How does a small helical protein settle onto a surface where greasy side chains sit among charged ones? That is the problem posed by this target, a putative zinc ribbon domain-containing protein. Its site combines loops bearing methionine, proline and cysteine with helices that mix hydrophobic residues and lysines.

Target sequence: MKICQSCGMPLDKDPNKGGTNMDNSKSEKFCSFCFTKGKFHDEGINLHEKIEKNIKIAVEKLGISELKAREMAENILPSLERWKA

Starting binder, a 63-residue minibinder with three helices: SMEERLIRYASKMADDPNASLRLKELAIFFFIDGIVYMESQGSDPKLIERLIKAVQRIFKKVN

All structures and binding changes described here are computational predictions, not experimental observations. Each design is made from the current lead, initially the starting binder, and compared with it.

In your view, is E25H, in the binder's second helix, a gain or a loss for binding?

Result: Seemingly neither; the prediction is a wash, and the lead stays. Binder Glu25 forms a salt bridge with target Lys68 and rests against Met72, whereas histidine only grazes them. The salt bridge appears dispensable.

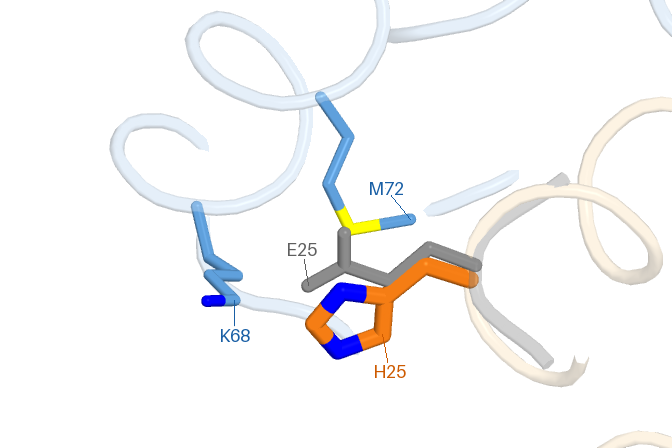
E25H beside target Lys68 and Met72, with the old side chain in gray, the new one in orange and target residues in blue. The close-ups each come from a single predicted structure, whose polar contacts are dashed; the text goes by what most predictions agree on, which may be fewer bonds.

True or false: with E25V, the binder no longer binds as well as the current lead?

Result: False; it is predicted to bind about as well, and is not kept. Valine preserves the contact with target Met72 but cannot pair with Lys68. Again the charge seems to matter little, perhaps because water competes for both partners.

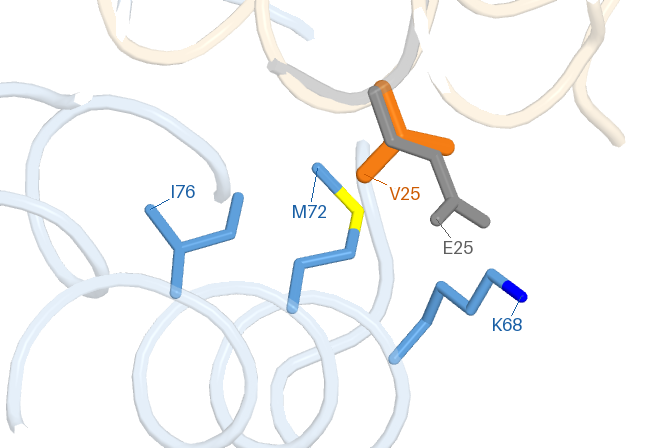
E25V with target Lys68, Met72 and Ile76.

Will the target be bound less tightly after L26I and F30I, both in helix 2?

Result: No, about equally tightly in the model, so the lead stands. Binder residue 26 meets target Ile76 either way. At binder position 30, isoleucine keeps target Cys7 and Met9 and adds Gly8, but gives up Asp14, Pro15 and Phe33. The ring's wider reach seems to bring little net benefit.

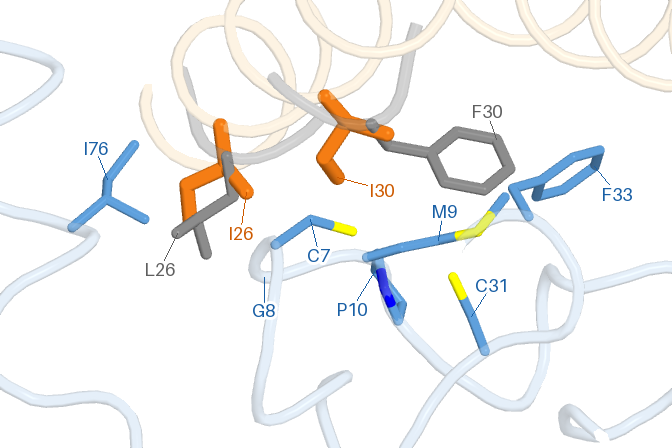
F30I and L26I with target residues including Cys7, Gly8, Met9 and Ile76.

Where does a design with F29L, D33M, I35T and F59Y stand relative to the current lead?

Result: Far behind in predicted binding. In the lead, binder Phe29 lies against target Met72, Ala73 and Ile76, and binder Asp33 pairs with Lys50. Binder Ile35 skims target Lys61 and Leu62, while binder Phe59 meets Ile64 and Lys68. The mutant cannot be placed reliably on the target, so contacts cannot identify the cause.

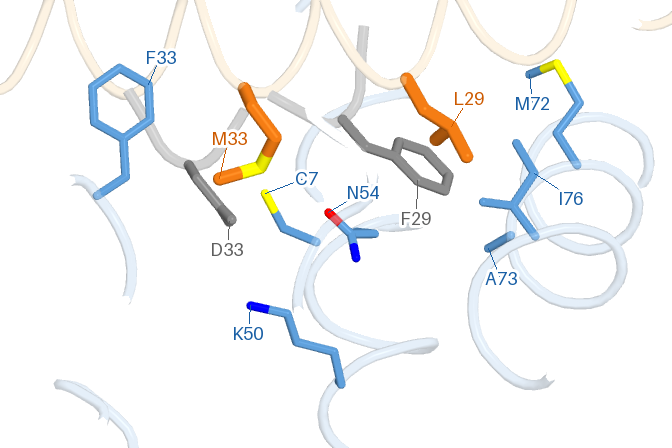
F29L and D33M with target residues including Lys50, Met72, Ala73 and Ile76.

Would you call E39Y, in helix 2, a gain or a loss?

Result: Neither, by prediction, and it is set aside. Binder Glu39 forms a salt bridge with target Lys61; tyrosine instead leans on that lysine and Ile57. Lysine has a hydrocarbon stem as well as a charged tip, so packing may substitute for charge pairing.

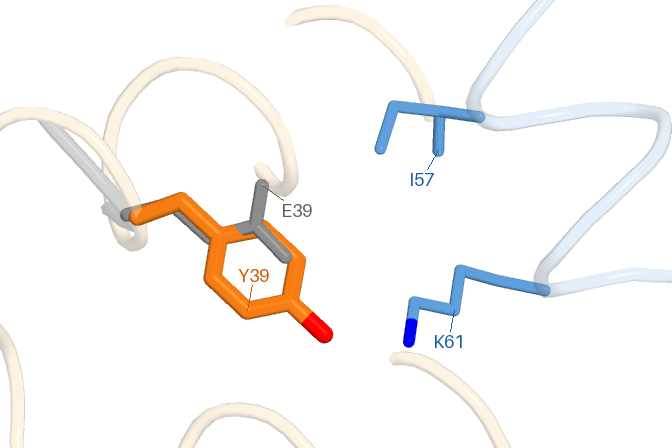
E39Y near target Ile57 and Lys61, with the old binder laid onto the new pose.

True or false: with L6A in helix 1 and N63Y at the binder's tail, binding falls below that of the current lead?

Result: False; predicted binding is far better, and this becomes the lead. Binder Ala6 keeps leucine's contact with target Phe33 but releases Pro15. Binder Tyr63 reaches target Lys68 and Met72, where asparagine had no stable partner. Binder Arg5 also gains a hydrogen bond to target Asn16. The smaller residue may let helix 1 settle against the loop, though neither mutation is tested alone.

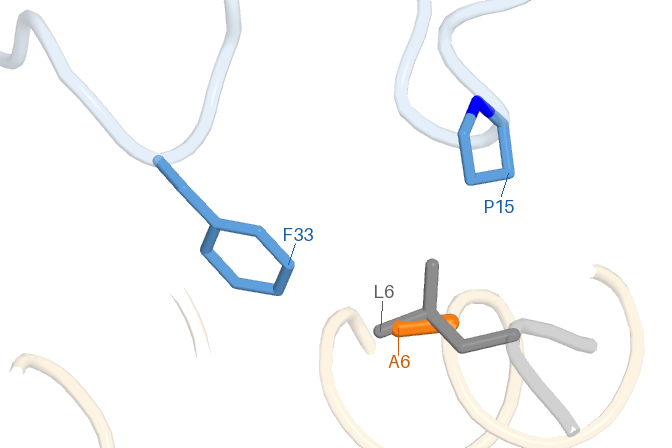
L6A with target Pro15 and Phe33.

Will the target be held less tightly after F30G?

Result: No, far more tightly in the model, and the mutation is carried forward. Binder Phe30 contacts target Met9, Asp14, Pro15, Cys31 and Phe33, whereas glycine hardly reaches the target. Meanwhile, binder Arg5 gains a hydrogen bond to the backbone of target Pro15, and binder Tyr9 regains contact with Lys13. The ring plausibly props the partners apart, and the isoleucine tried earlier may still be too bulky to relieve this.

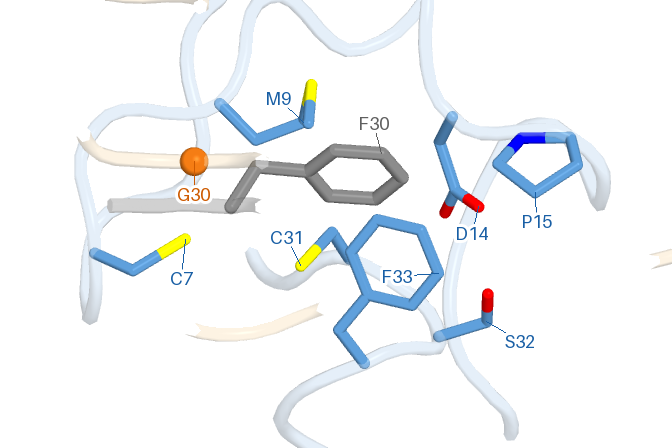
F30G with target residues including Cys7, Met9, Pro15 and Phe33.

Where would you place M13I, F29Y, F31N and Q56L, spread over all three helices, relative to the current lead?

Result: Behind it in predicted binding. Binder residue 13 still touches target Lys13, but binder Tyr29 loses target Leu77, and binder Asn31 loses target Phe33. Leucine at 56 cannot make glutamine's hydrogen bond to the backbone of target Lys61. That loss, or the added polarity at two hydrophobic contacts, could be responsible.

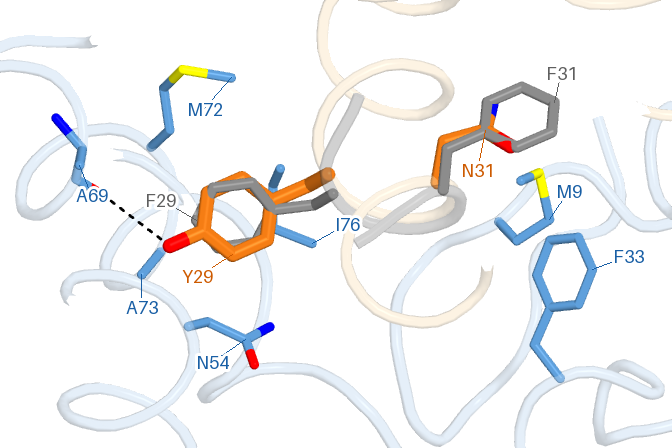
F29Y and F31N with target residues including Met9, Phe33, Met72 and Ile76.

Are A27V and D33M together a gain or a loss?

Result: Seemingly a loss, as computed. Binder Ala27 only brushes the target, while valine presses on its Pro10 and Lys13. Binder Met33 stays against target Cys7 and Cys34 and removes a like-charge encounter with Asp42, but forfeits the salt bridge to Lys50. Either crowding at 27 or lost polarity at 33 might explain the decline.

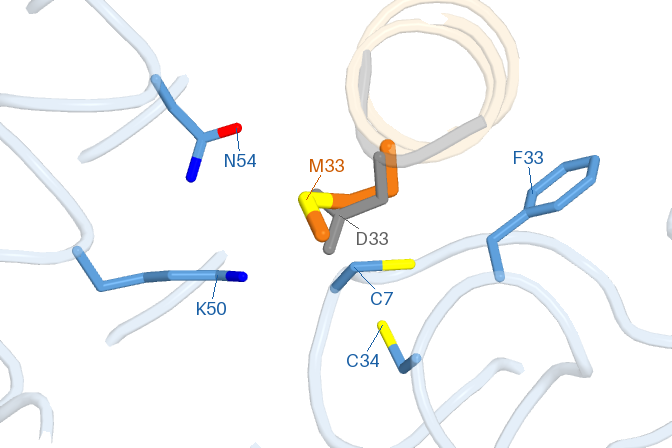
D33M with target residues including Cys7, Cys34 and Lys50.

True or false: with M13V, L23F, F59A and Y63N, the binder falls short of the current lead?

Result: False; it is predicted to bind better, and all four are carried forward. Binder Phe23 adds target Lys13 to leucine's contacts with Met1 and Pro10. Binder Val13 and Ala59 keep their respective target partners, Lys13 and Ile64. The restored Asn63 trades tyrosine's contacts with target Lys68 for hydrogen bonds to the backbone of Gly63 and Ser65. The credit belongs to the set.

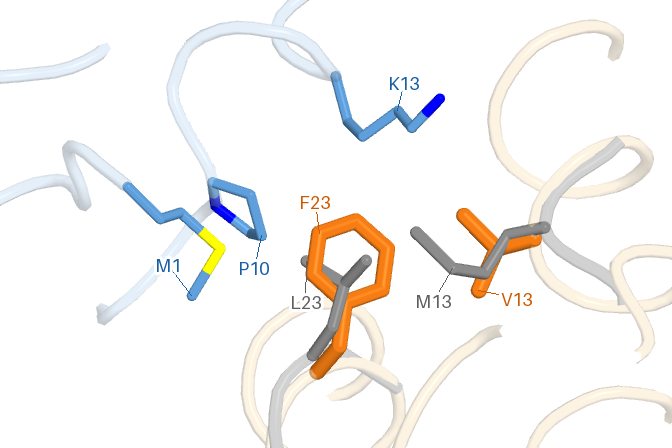
L23F and M13V with target Met1, Pro10 and Lys13.

Will binding be looser after M2R, R5W, L26K and F31V?

Result: Yes, far looser by prediction. Binder Trp5 lacks arginine's hydrogen bonds to target Pro15 and Asn16. Binder Lys26 keeps target Ile76 but loses Ile3, Gly8 and Pro10, and binder Val31 no longer reaches Met9 or Phe33. Binder Arg2 leaves target Pro15 for Phe33 and a hydrogen bond to the Ser32 backbone, apparently too little compensation for the lost grip on the loops.

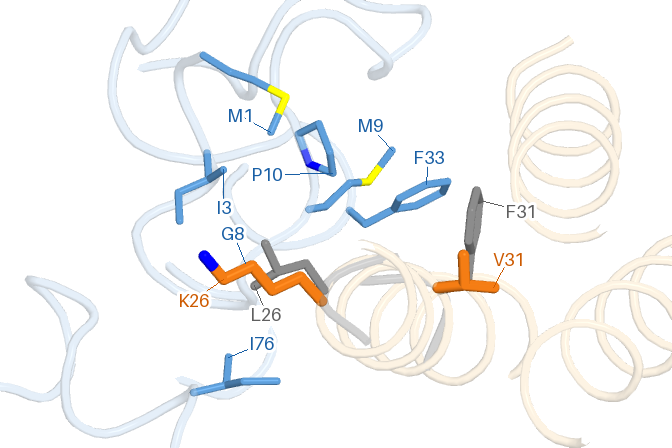
L26K and F31V with target residues including Ile3, Met9, Pro10, Phe33 and Ile76.

Where does F23Q with E39D stand against the current lead?

Result: Level with it in the model, so neither is kept. Binder Gln23 retains target Met1 but loses Pro10 and Lys13, while the shorter Asp39 loses the salt bridge to target Lys61. This cautions against crediting Phe23 alone for the earlier gain.

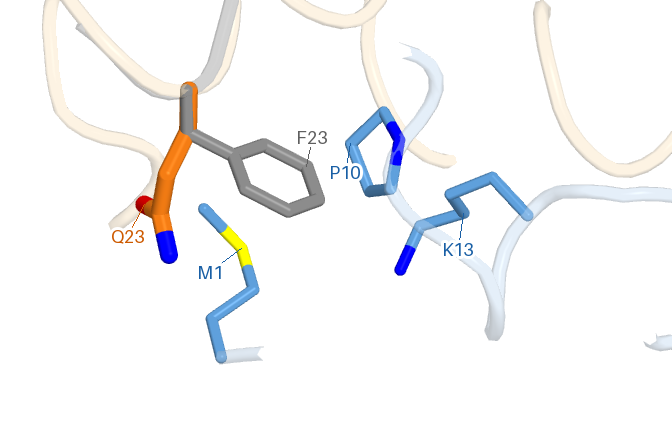
F23Q with target Met1, Pro10 and Lys13.

Is Y37F, in helix 2, a gain or a loss?

Result: A predicted wash, leaving the lead unchanged. Both rings rest against target Phe33 and His41, which suggests that the tyrosine hydroxyl contributes little.

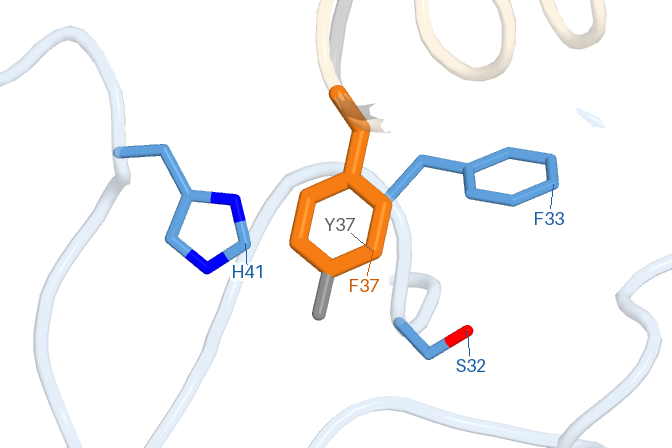
Y37F with target Ser32, Phe33 and His41.

True or false: Y9E, L21E, D33S and V36T leave the binder weaker than the current lead?

Result: False; modelled binding is about the same, and the lead stays. Binder Glu9 exchanges tyrosine's contacts with target Asp14 and Pro15 for a salt bridge to Lys13. Binder Glu21 pairs with target Lys68, where leucine had no lasting contact. Binder Ser33 loses the bridge to target Lys50, and binder Thr36 loosens the contact with Lys53. The new charge pairs may offset the losses.

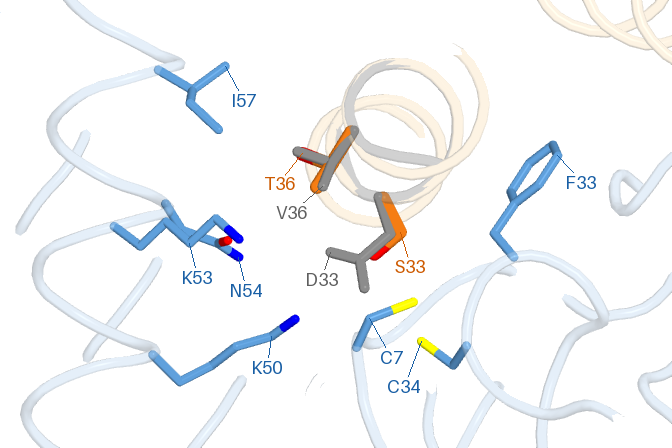
D33S and V36T with target residues including Cys7, Phe33, Lys50 and Lys53.

Will the target be bound less tightly after the neighbouring mutations D33L and G34E?

Result: Yes, far less tightly, as computed. Binder Leu33 touches target Phe33 and Cys34 but loses Cys7 and the bridge to Lys50. Binder Glu34 puts a charged side chain against target Phe33, where glycine left room. Helix 1 also sheds contacts with target Lys13, Asp14 and Pro15, suggesting that the pair disturbs the wider fit.

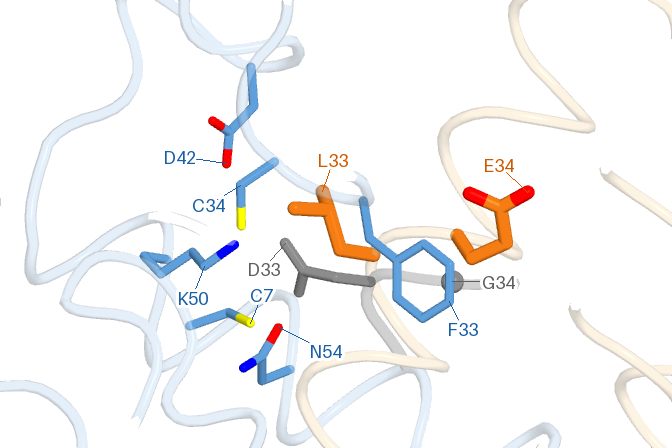
D33L and G34E with target residues including Phe33, Cys34 and Lys50.

Where do F29L and D33E put the binder relative to the current lead?

Result: Level with it in predicted binding, and they are not adopted. Binder Leu29 keeps target Asn54 and Ile76 while losing Met72, Ala73 and Leu77. Binder Glu33 preserves the bridge to target Lys50, though it approaches the like-charged Asp42. Leucine is tolerated here, so F29L alone may not explain the earlier large loss that included it.

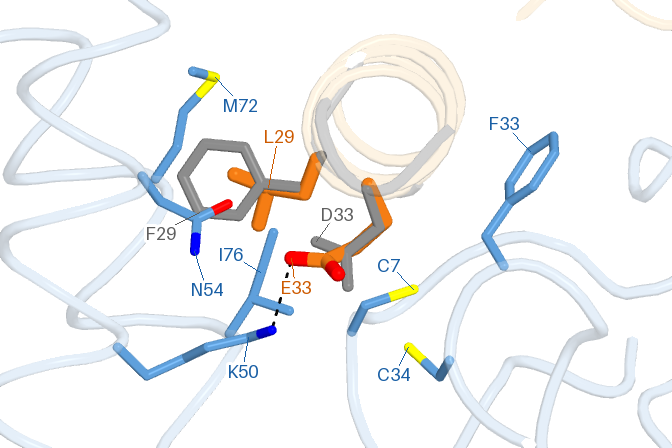
F29L and D33E with target residues including Lys50, Asn54, Met72 and Ile76.

The best design overall carries L6A, M13V, L23F, F30G and F59A, with residue 63 back to asparagine. It is predicted to bind far better than the start, with a confidently modelled interface.

Final sequence: SMEERAIRYASKVADDPNASLRFKELAIFGFIDGIVYMESQGSDPKLIERLIKAVQRIAKKVN

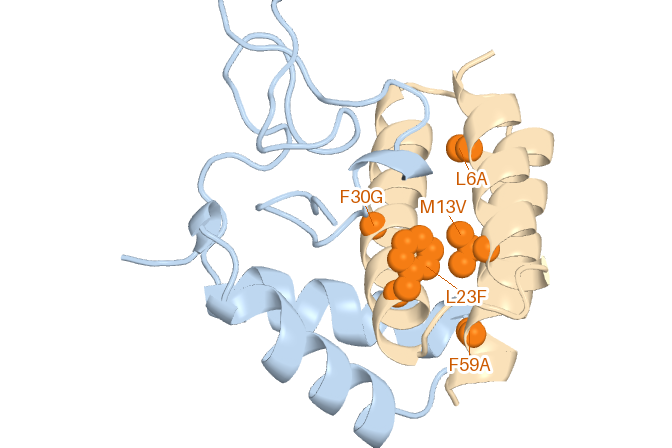
The final complex, with the target in pale blue, the binder in pale orange and side chains that differ from the start as orange spheres.

What, then, does this target want? The predictions favor leaving room for its loops. Glycine at binder position 30 is the clearest case, and alanine at 6 may act similarly. Around that space, they favor binder Arg5 hydrogen-bonding to target Pro15 and Asn16, and hydrophobic Leu26 and Phe31 covering the loop surface, although this evidence comes from combined mutations.

Against the target's helices, the modelled interface rests on hydrophobic binder residues 28, 29, 32 and 55, with binder Gln56 and Asn63 hydrogen-bonding to the target backbone. Binder position 33 appears to suit a polar residue: aspartate or glutamate facing target Lys50, or serine alongside other changes. Binder positions 25 and 39 are permissive, and 37 accepts either ring tried.

The predictions argue against bulk at binder position 30. Less certainly, because these mutations never appear alone, they also discourage a greasy residue at 33, a charge at 26 or 34, and replacing Arg5 or shrinking Phe31.